Side-chain swaps in a nanobody directed at a bacterial phosphatase

Target, a bacterial phosphatase or possibly one domain of it: MIIKRKNVLDADPIPVDKALQLIDLLDEHQIHGLMYVDDAMLYERPTGHVVRTSRWAQTLPPEQRPTFTQVSSLAQAARGVNAVWEVCAYR

Starting nanobody (VHH): QVQLQESGGGLVQAGGSLRLSCAASGSISDIDAMGWYRQAPGKEREFVAGIDIDDFTFYADSVKGRFTISRDNAKNTVYLQMNSLKPEDTAVYYCAVFEVVETGGSGDDYEDRYYWGQGTQVTVSS

Here is the predicted structure of the unmutated complex.
């Protein structure tokens, strides 16, 4: 299950309550997630997928480069953000 | 040995549209990102748009809202839809493919590889 980022100027964010439901499903099934919030990519575990995407992001100009931040809980982080743009799941 | 073939460039009037395509072939099993760069005469090559394996998209501020990057994973092909073209968009557009290869056998070492196309000319007349 993948919810993809849309252009923030042309798209609505995912409601936080919906994002929390998705995160709960990922946790229930022990699926790793990546969550795009505000200006950052949040993750719980540094899987190979996160490593590959973060390494590519470092090749971008600094002004286009998202920040990758490890958190202990995506659910807790989601409650503290202004907008959730995407939630991606990896098996 | 990766080969990239760009197509779709040409001459267009300001306000017009073009769609660029780039097909990747050769010994690529996993593409981690694809993108477009451009270089105008007398200027440095600059990032235009990129798309990663998760379909997260990134755009230079100068093209945001006018250009759309997408890809077809089944064909290892990336597209750049360019709308509302301006004379300052005139450049040679280069396709790029990015691959991260795990080395060392333990998953702790990585090698970054970038592959470039030969470029396609886009000219926007006023």
């Amino acid at each position: 299950m993948i919810i993809k980022r849309k252009n923030v100027l042309d798209a609505d964010p995912i409601p936080v309550d919906k994002a929390l439901q998705l995160i709960d499903l990922l946790d229930e099934h022990q699926i790793h997630g990546l969550m795009y919030v505000d200006d950052a990519m949040l993750y719980e575990r540094p899987t190979g997928h996160v490593v590959r995407t973060s390494r590519w992001a470092q090749t971008l100009p600094p002004e286009q480069r998202p920040t990758f931040t490890q958190v202990s809980s995506l659910a807790q982080a989601a409650r503290g953000v202004n907008a959730v743009w995407e939630v991606c799941a990896y098996r | 040995q990766v080969q990239l073939q760009e197509s779709g460039g040409g001459l267009v009037q300001a306000g017009g549209s073009l769609r660029l395509s780039c097909a990747a072939s050769g010994s690529i099993s996993d593409i981690d990102a694809m993108g477009w760069y451009r270089q105008a005469p007398g200027k440095e090559r600059e990032f235009v748009a990129g798309i990663d394996i998760d379909d997260f998209t990134f755009y230079a501020d100068s093209v945001k809202g006018r250009f759309t990057i997408s890809r077809d994973n089944a064909k290892n092909t990336v597209y750049l839809q360019m709308n509302s073209l301006k004379p300052e968009d005139t450049a040679v557009y280069y396709c790029a493919v990015f691959e991260v290869v795990e080395t060392g056998g333990s998953g702790d070492d990585y090698e970054d590889r970038y592959y470039w196309g030969q470029g396609t000319q886009v000219t926007v007349s006023s």

The site has a largely helical face, running from target His49 through Arg52, Arg55, Trp56 and Thr59 to Pro66. Beside it lie strand residues Tyr36, Met41, Glu86 and Cys88 and loop residues Lys4 and Tyr90. The binder's CDR1 and CDR3 meet the helical face, while CDR2 spans both regions. Numbering is sequential along each chain and follows no antibody scheme.

All structures and binding outcomes here are computational estimates, and none has been measured. Each step applies one or more swaps to the incumbent, the best design so far.

Step 1. F98K replaces binder Phe98, a CDR3 residue that rests against target Arg55, Trp56 and Thr59. Predicted affinity is far lower, and the swap is dropped. No reliable bound arrangement emerges. A likely reason is that lysine removes an aromatic surface and brings a positive charge close to target Arg55.

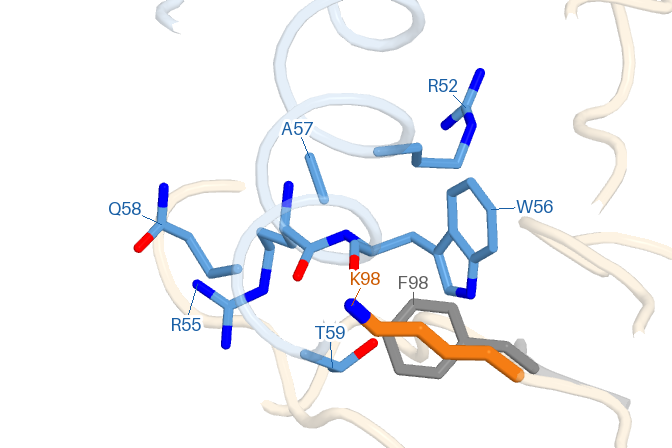
F98K laid onto the earlier pose, with the old side chain gray, the new one orange, and target residues including Arg55, Trp56 and Thr59 blue. Here and below, any dashes link polar atoms that lie close in one sampled model; the discussion ignores those that don't recur across predictions.

Step 2. F58T/D112E changes binder Phe58 in CDR2, which contacts target Trp56, Leu60 and Pro66, and binder Asp112 in CDR3, which forms a salt bridge with target Arg55. The variant ranks about the same, so the incumbent stays. Glu112 preserves the bridge, while Thr58 lies against target Gln64 and hydrogen-bonds to its backbone. These contacts may offset the lost aromatic packing.

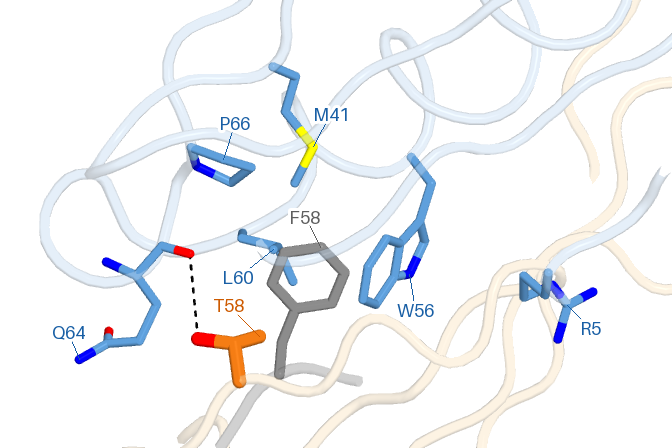
F58T beside target Trp56, Leu60, Gln64 and Pro66.

Step 3. D112Y/Y114I alters binder Asp112, the partner of target Arg55, and binder Tyr114 in CDR3, which hydrogen-bonds to target Trp56 and Thr59. Computed binding goes down sharply, and neither swap is kept. The nanobody cannot be placed with confidence. Loss of the charge pair, the hydrogen bonds or both could be responsible.

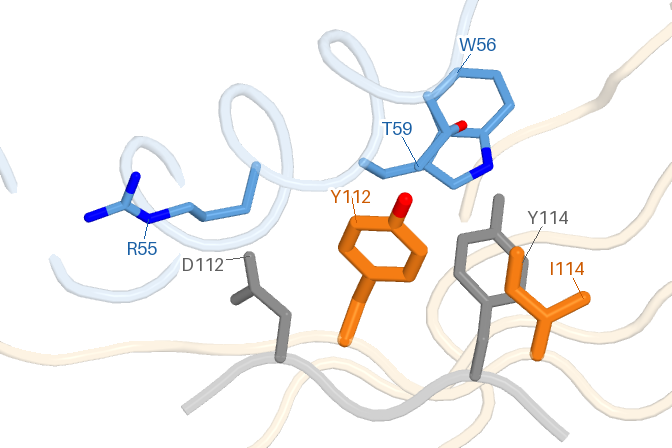
D112Y/Y114I with target Arg55, Trp56 and Thr59.

Step 4. F58L/F98I makes two binder rings aliphatic: Phe58, against target Trp56, Leu60 and Pro66, and Phe98, against target Arg55, Trp56 and Thr59. The pair is far inferior by the score and is discarded. There is no dependable pose to inspect. Target Trp56 loses two aromatic neighbours at once, which may matter, but the effects cannot be separated.

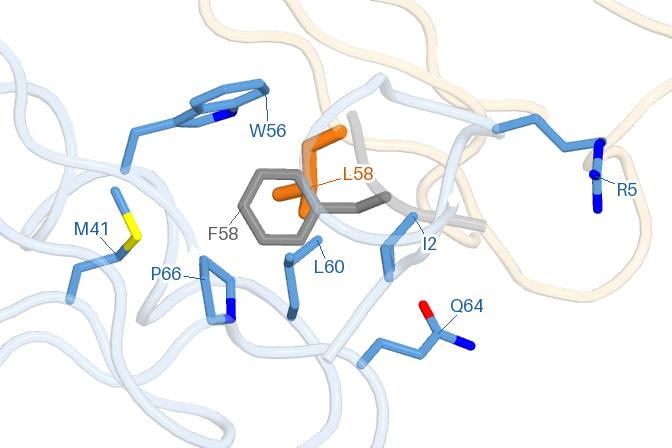
F58L near target Met41, Trp56, Leu60 and Pro66.

Step 5. F98L alone puts leucine where the binder's ring meets target Arg55, Trp56 and Thr59. The modelled interaction gets much weaker, and Phe98 stays. The bound geometry is again uncertain. Because leucine is uncharged and nonpolar, the result suggests that this position needs the size or flatness of a ring as well as hydrophobicity.

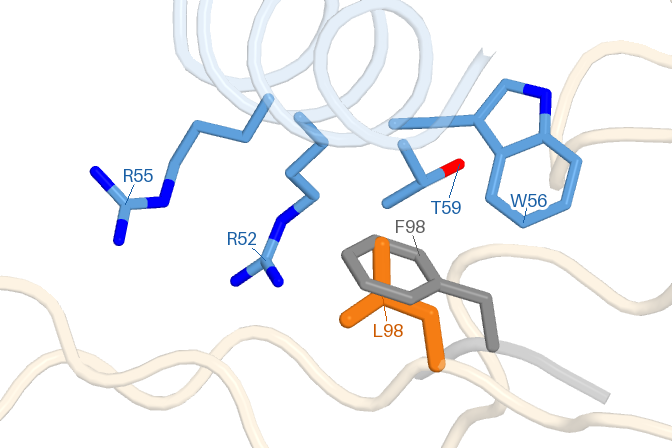
F98L facing target Arg52, Arg55, Trp56 and Thr59.

Step 6. F98P introduces proline at the same binder contact with target Arg55, Trp56 and Thr59. It ranks far worse and is set aside, with no convincing complex predicted. Proline may distort the backbone, although the missing ring is the simplest explanation common to lysine, isoleucine, leucine and proline here.

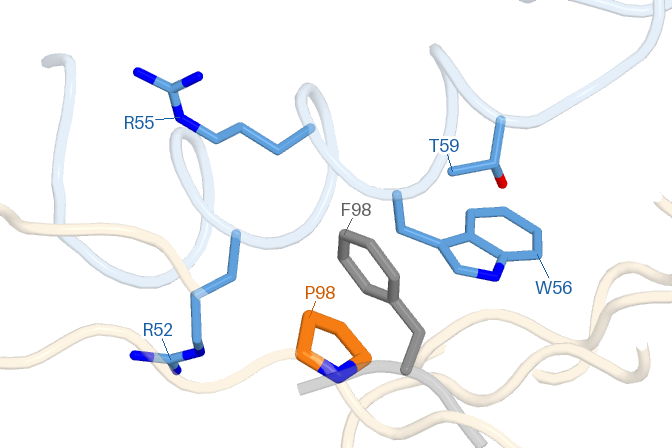
F98P with target Arg52, Arg55, Trp56 and Thr59.

Step 7. E102D shortens binder Glu102, a CDR3 residue with no persistent target contact. Predicted affinity is essentially unchanged, and the incumbent stands. Asp102 is equally unengaged, which probably explains the tolerance. Elsewhere, binder Tyr59 and Asp61 gain hydrogen bonds to target Gln64, while Asp61 also approaches the like charge of target Glu63.

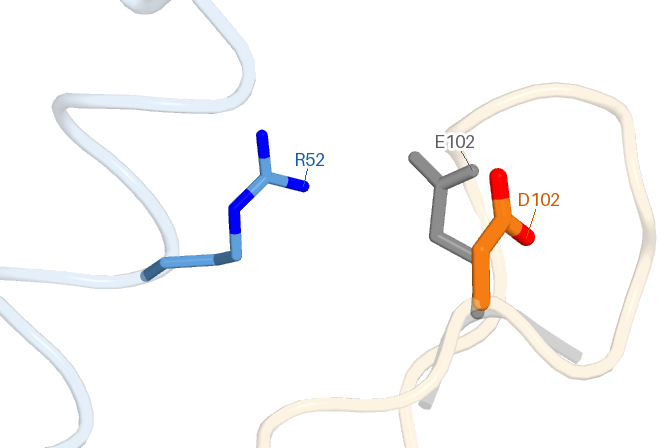
E102D shown with target Arg52.

Step 8. Y114I, now by itself, replaces the binder tyrosine that hydrogen-bonds to target Trp56 and Thr59. Computed binding holds about level, and the swap is not adopted. Ile114 makes no lasting contact, so those bonds appear dispensable. This points to D112Y as the damaging swap in step 3, at least in that pairing, plausibly through loss of the salt bridge.

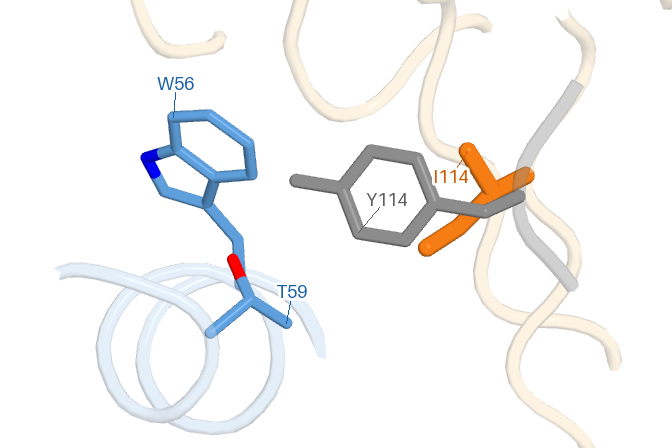
Y114I next to target Trp56 and Thr59.

Step 9. D32R/G50K changes binder Asp32 in CDR1, salt-bridged to target Arg52, and binder Gly50 in CDR2, which only grazes target Trp56. The variant ranks far worse and is rejected. No trustworthy pose is found. Arg32 may repel target Arg52, and Lys50 may lack room, but neither swap is tested alone.

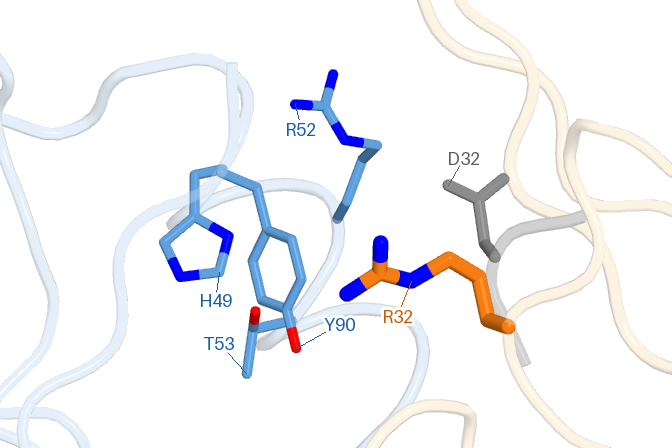
D32R near target His49, Arg52, Thr53 and Tyr90.

Step 10. F56M/Y114F replaces binder Phe56 in CDR2, which lies against target Arg5, Tyr36, Met41, Glu86 and Cys88, and removes the hydroxyl of binder Tyr114, a hydrogen-bond partner of target Trp56 and Thr59. The modelled interaction gets stronger, and this variant becomes the incumbent. Met56 contacts target Tyr36 and Glu86, Phe114 rests on target Trp56 and Thr59, and binder Asp61 gains a hydrogen bond to target Gln64. Flexible methionine may fit the strand surface more comfortably, although either swap could supply the gain.

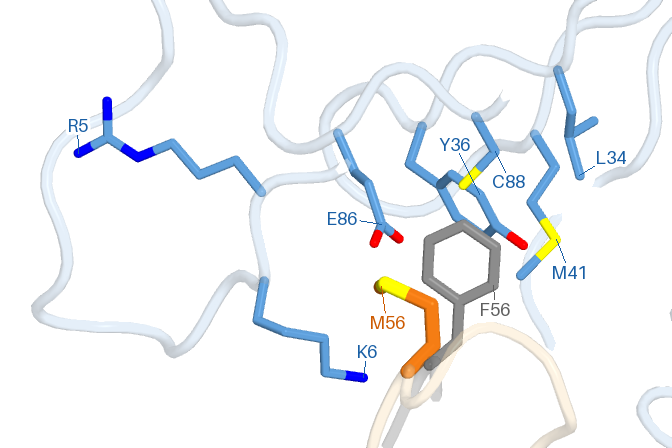
F56M among target Tyr36, Met41, Glu86 and Cys88.

Step 11. D54N/M56N alters two binder CDR2 residues. Asp54 hydrogen-bonds to target His49 and Tyr90 and has a backbone bond with target Lys4, while Met56 touches target Tyr36 and Glu86. Predicted affinity is lower, so the incumbent remains. Asn54 retains the hydrogen bonds, but Asn56 scarcely reaches the strands. The cost could come from lost nonpolar packing at 56, lost charge at 54, or both.

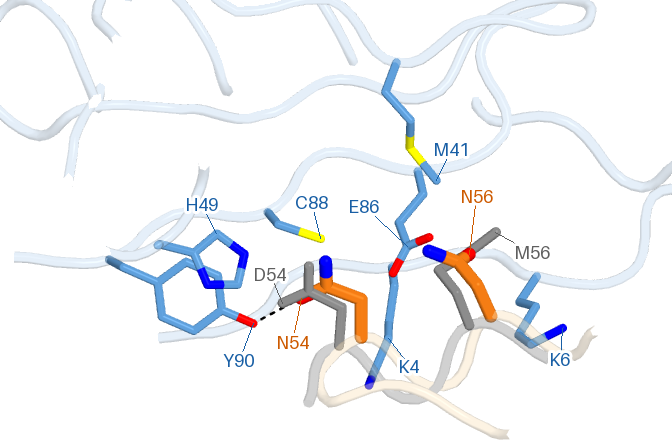
D54N/M56N with target Lys4, His49, Glu86 and Tyr90.

Step 12. D54G removes the binder side chain that hydrogen-bonds to target His49 and Tyr90 and touches Cys88. The result is inferior by the score and is not carried forward. Gly54 makes only a backbone hydrogen bond to target Tyr90, and binder Ile53 loses contact with target His49. The aspartate probably helps anchor CDR2, whereas glycine may loosen it.

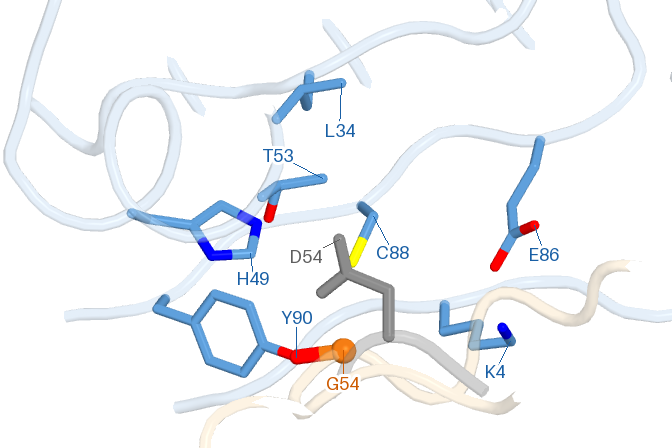
D54G near target Lys4, His49, Cys88 and Tyr90.

Step 13. D52N neutralizes binder Asp52 in CDR2, which in the incumbent only brushes target Met41, Thr53 and Trp56. Computed binding goes up, and the swap joins F56M/Y114F in the new incumbent. Asn52 hydrogen-bonds to target Tyr36 and settles against Trp56, although binder Ile53 loses its packing with target His49. An amide can donate hydrogen bonds and is less costly to bury than a carboxylate, which likely suits these aromatic surroundings.

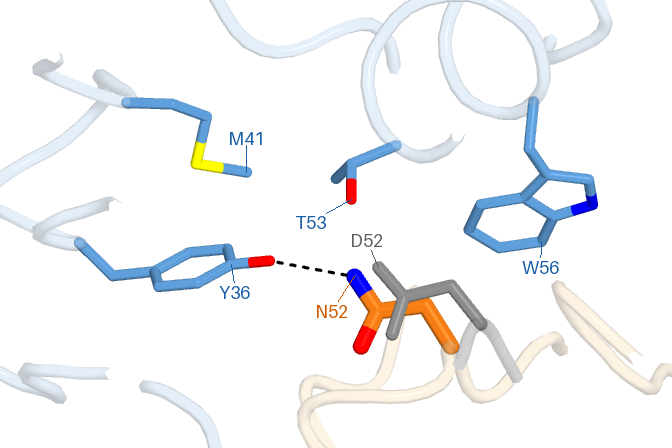
D52N among target Tyr36, Met41, Thr53 and Trp56.

Step 14. A33L enlarges binder Ala33, a CDR1 residue in contact with target Trp56. The modelled interaction gets much weaker, and alanine is retained. Leu33 still touches Trp56, and binder Asp32 and Tyr37 gain contacts on the helix. However, binder Ile53 loses its backbone bond and packing with target Tyr90, and binder Asp55 no longer rests against target Lys4. The added bulk may lever CDR2 away from that edge of the site.

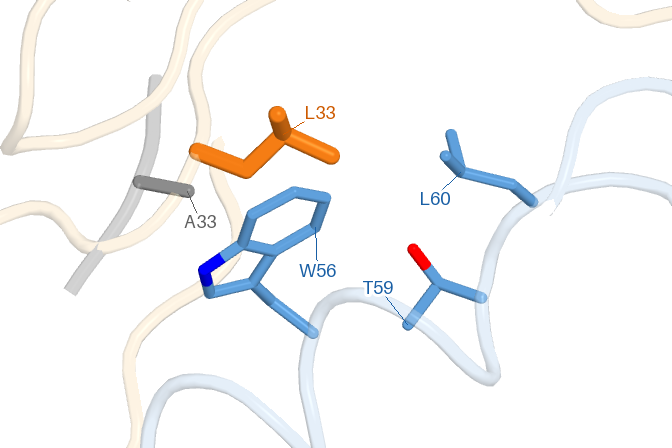
A33L beside target Trp56, Thr59 and Leu60.

Step 15. T57G/F58L changes binder Thr57, which has no stable target contact, and its CDR2 neighbour Phe58, now against target Met41, Trp56, Leu60 and Pro66. Predicted affinity is much lower, and both swaps are dropped. Leu58 keeps those partners except Met41, but the pose shifts. Binder Asp55 loses its salt bridge to target Lys4, and binder Ile53 its backbone bond to target Tyr90. A more flexible backbone, altered packing or both may be the cause.

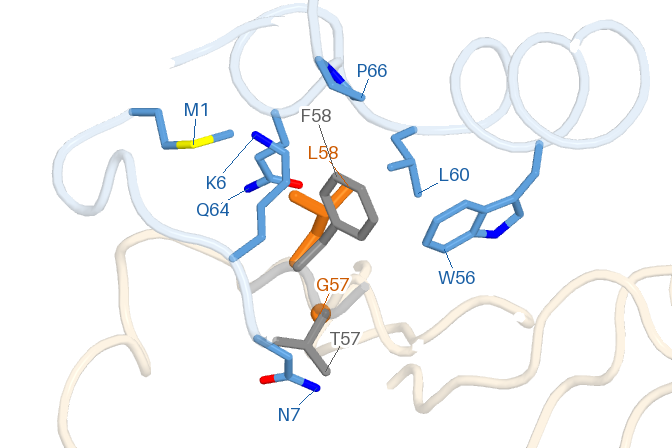
T57G/F58L with target Asn7, Trp56, Leu60 and Pro66.

Step 16. I53E/D54Q replaces binder Ile53, which lies on target Tyr90 and has backbone bonds to it and Lys4, and binder Asp54, now hydrogen-bonded to target Tyr36, His49 and Tyr90. The variant ranks worse, leaving the incumbent in place. Glu53 bonds to target His49 and Gln54 to target Thr53 and Tyr90, while binder Asn52 loses its bond to target Tyr36. The longer polar side chains seem to build a less favorable network, though their separate roles are unresolved.

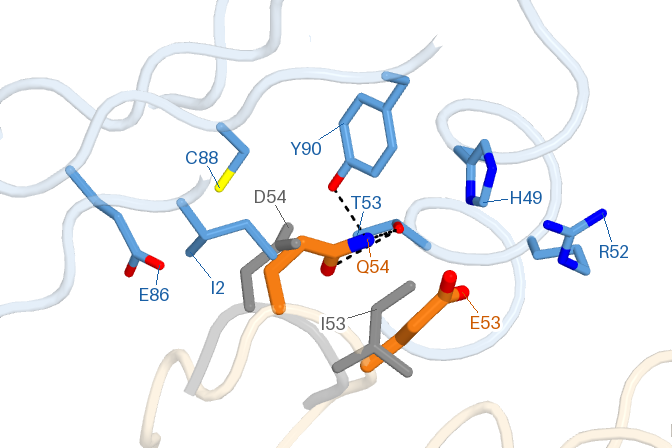
I53E/D54Q near target His49, Thr53, Cys88 and Tyr90.

Step 17. D54G is applied again, this time with Asn52 present and binder Asp54 bonded to target Tyr36, His49 and Tyr90. Computed binding goes down steeply, and the incumbent stays. Gly54 offers only a backbone bond to target Tyr90. Binder Asn52 also loses its bond to target Tyr36, and binder Asp55 its packing with target Lys4. The penalty is larger than in step 12, suggesting that Asn52 and Asp54 work together.

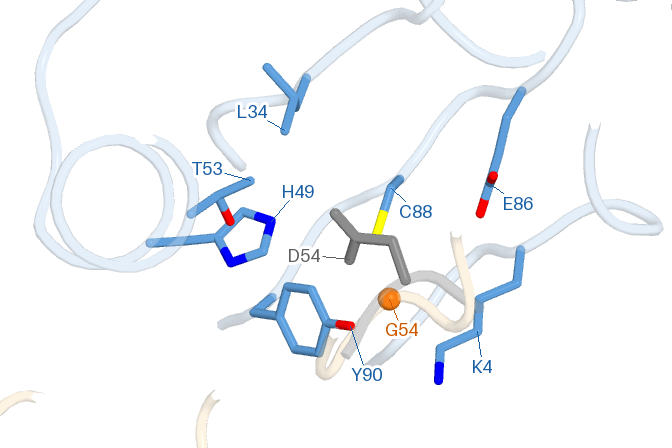
D54G in the Asn52 design, with target Lys4, His49, Cys88 and Tyr90.

The best design overall carries D52N/F56M/Y114F: QVQLQESGGGLVQAGGSLRLSCAASGSISDIDAMGWYRQAPGKEREFVAGINIDDMTFYADSVKGRFTISRDNAKNTVYLQMNSLKPEDTAVYYCAVFEVVETGGSGDDYEDRFYWGQGTQVTVSS

It ranks far better than the starting nanobody, and its interface is predicted with moderate confidence.

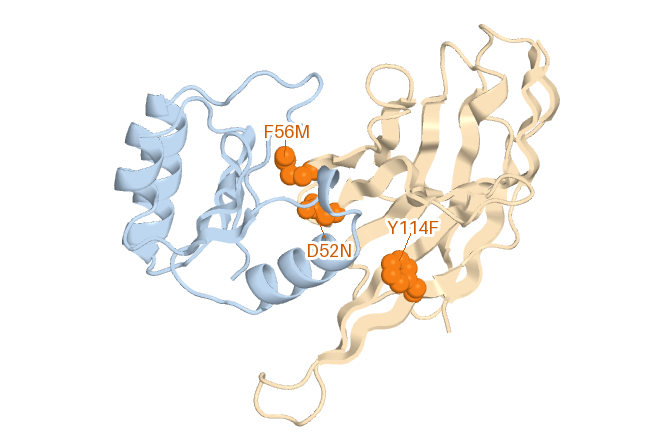
The whole final complex, with the target pale blue, the binder pale orange, and side chains that differ from the start as orange spheres.

On the helical face, the predictions favor an aromatic ring at binder position 98, against target Arg55, Trp56 and Thr59, and a small side chain at binder position 33. They also favor acidic binder residues at 32 and 112, opposite target Arg52 and Arg55, although that evidence comes from paired swaps. Binder position 114 needs no hydrogen bond, and position 102 accepts either acid.

In the binder's CDR2, the predictions favor neutral Asn52 beside Asp54, together engaging target Tyr36, His49 and Tyr90. Nonpolar Ile53, Met56 and Phe58 accompany them in the best model, though none is tested alone and threonine at 58 is tolerated alongside D112E. The changes to avoid, by these predictions, are loss of the ring at 98, added bulk at 33, glycine at 54 and, less certainly, loss of the acids facing the target's arginines.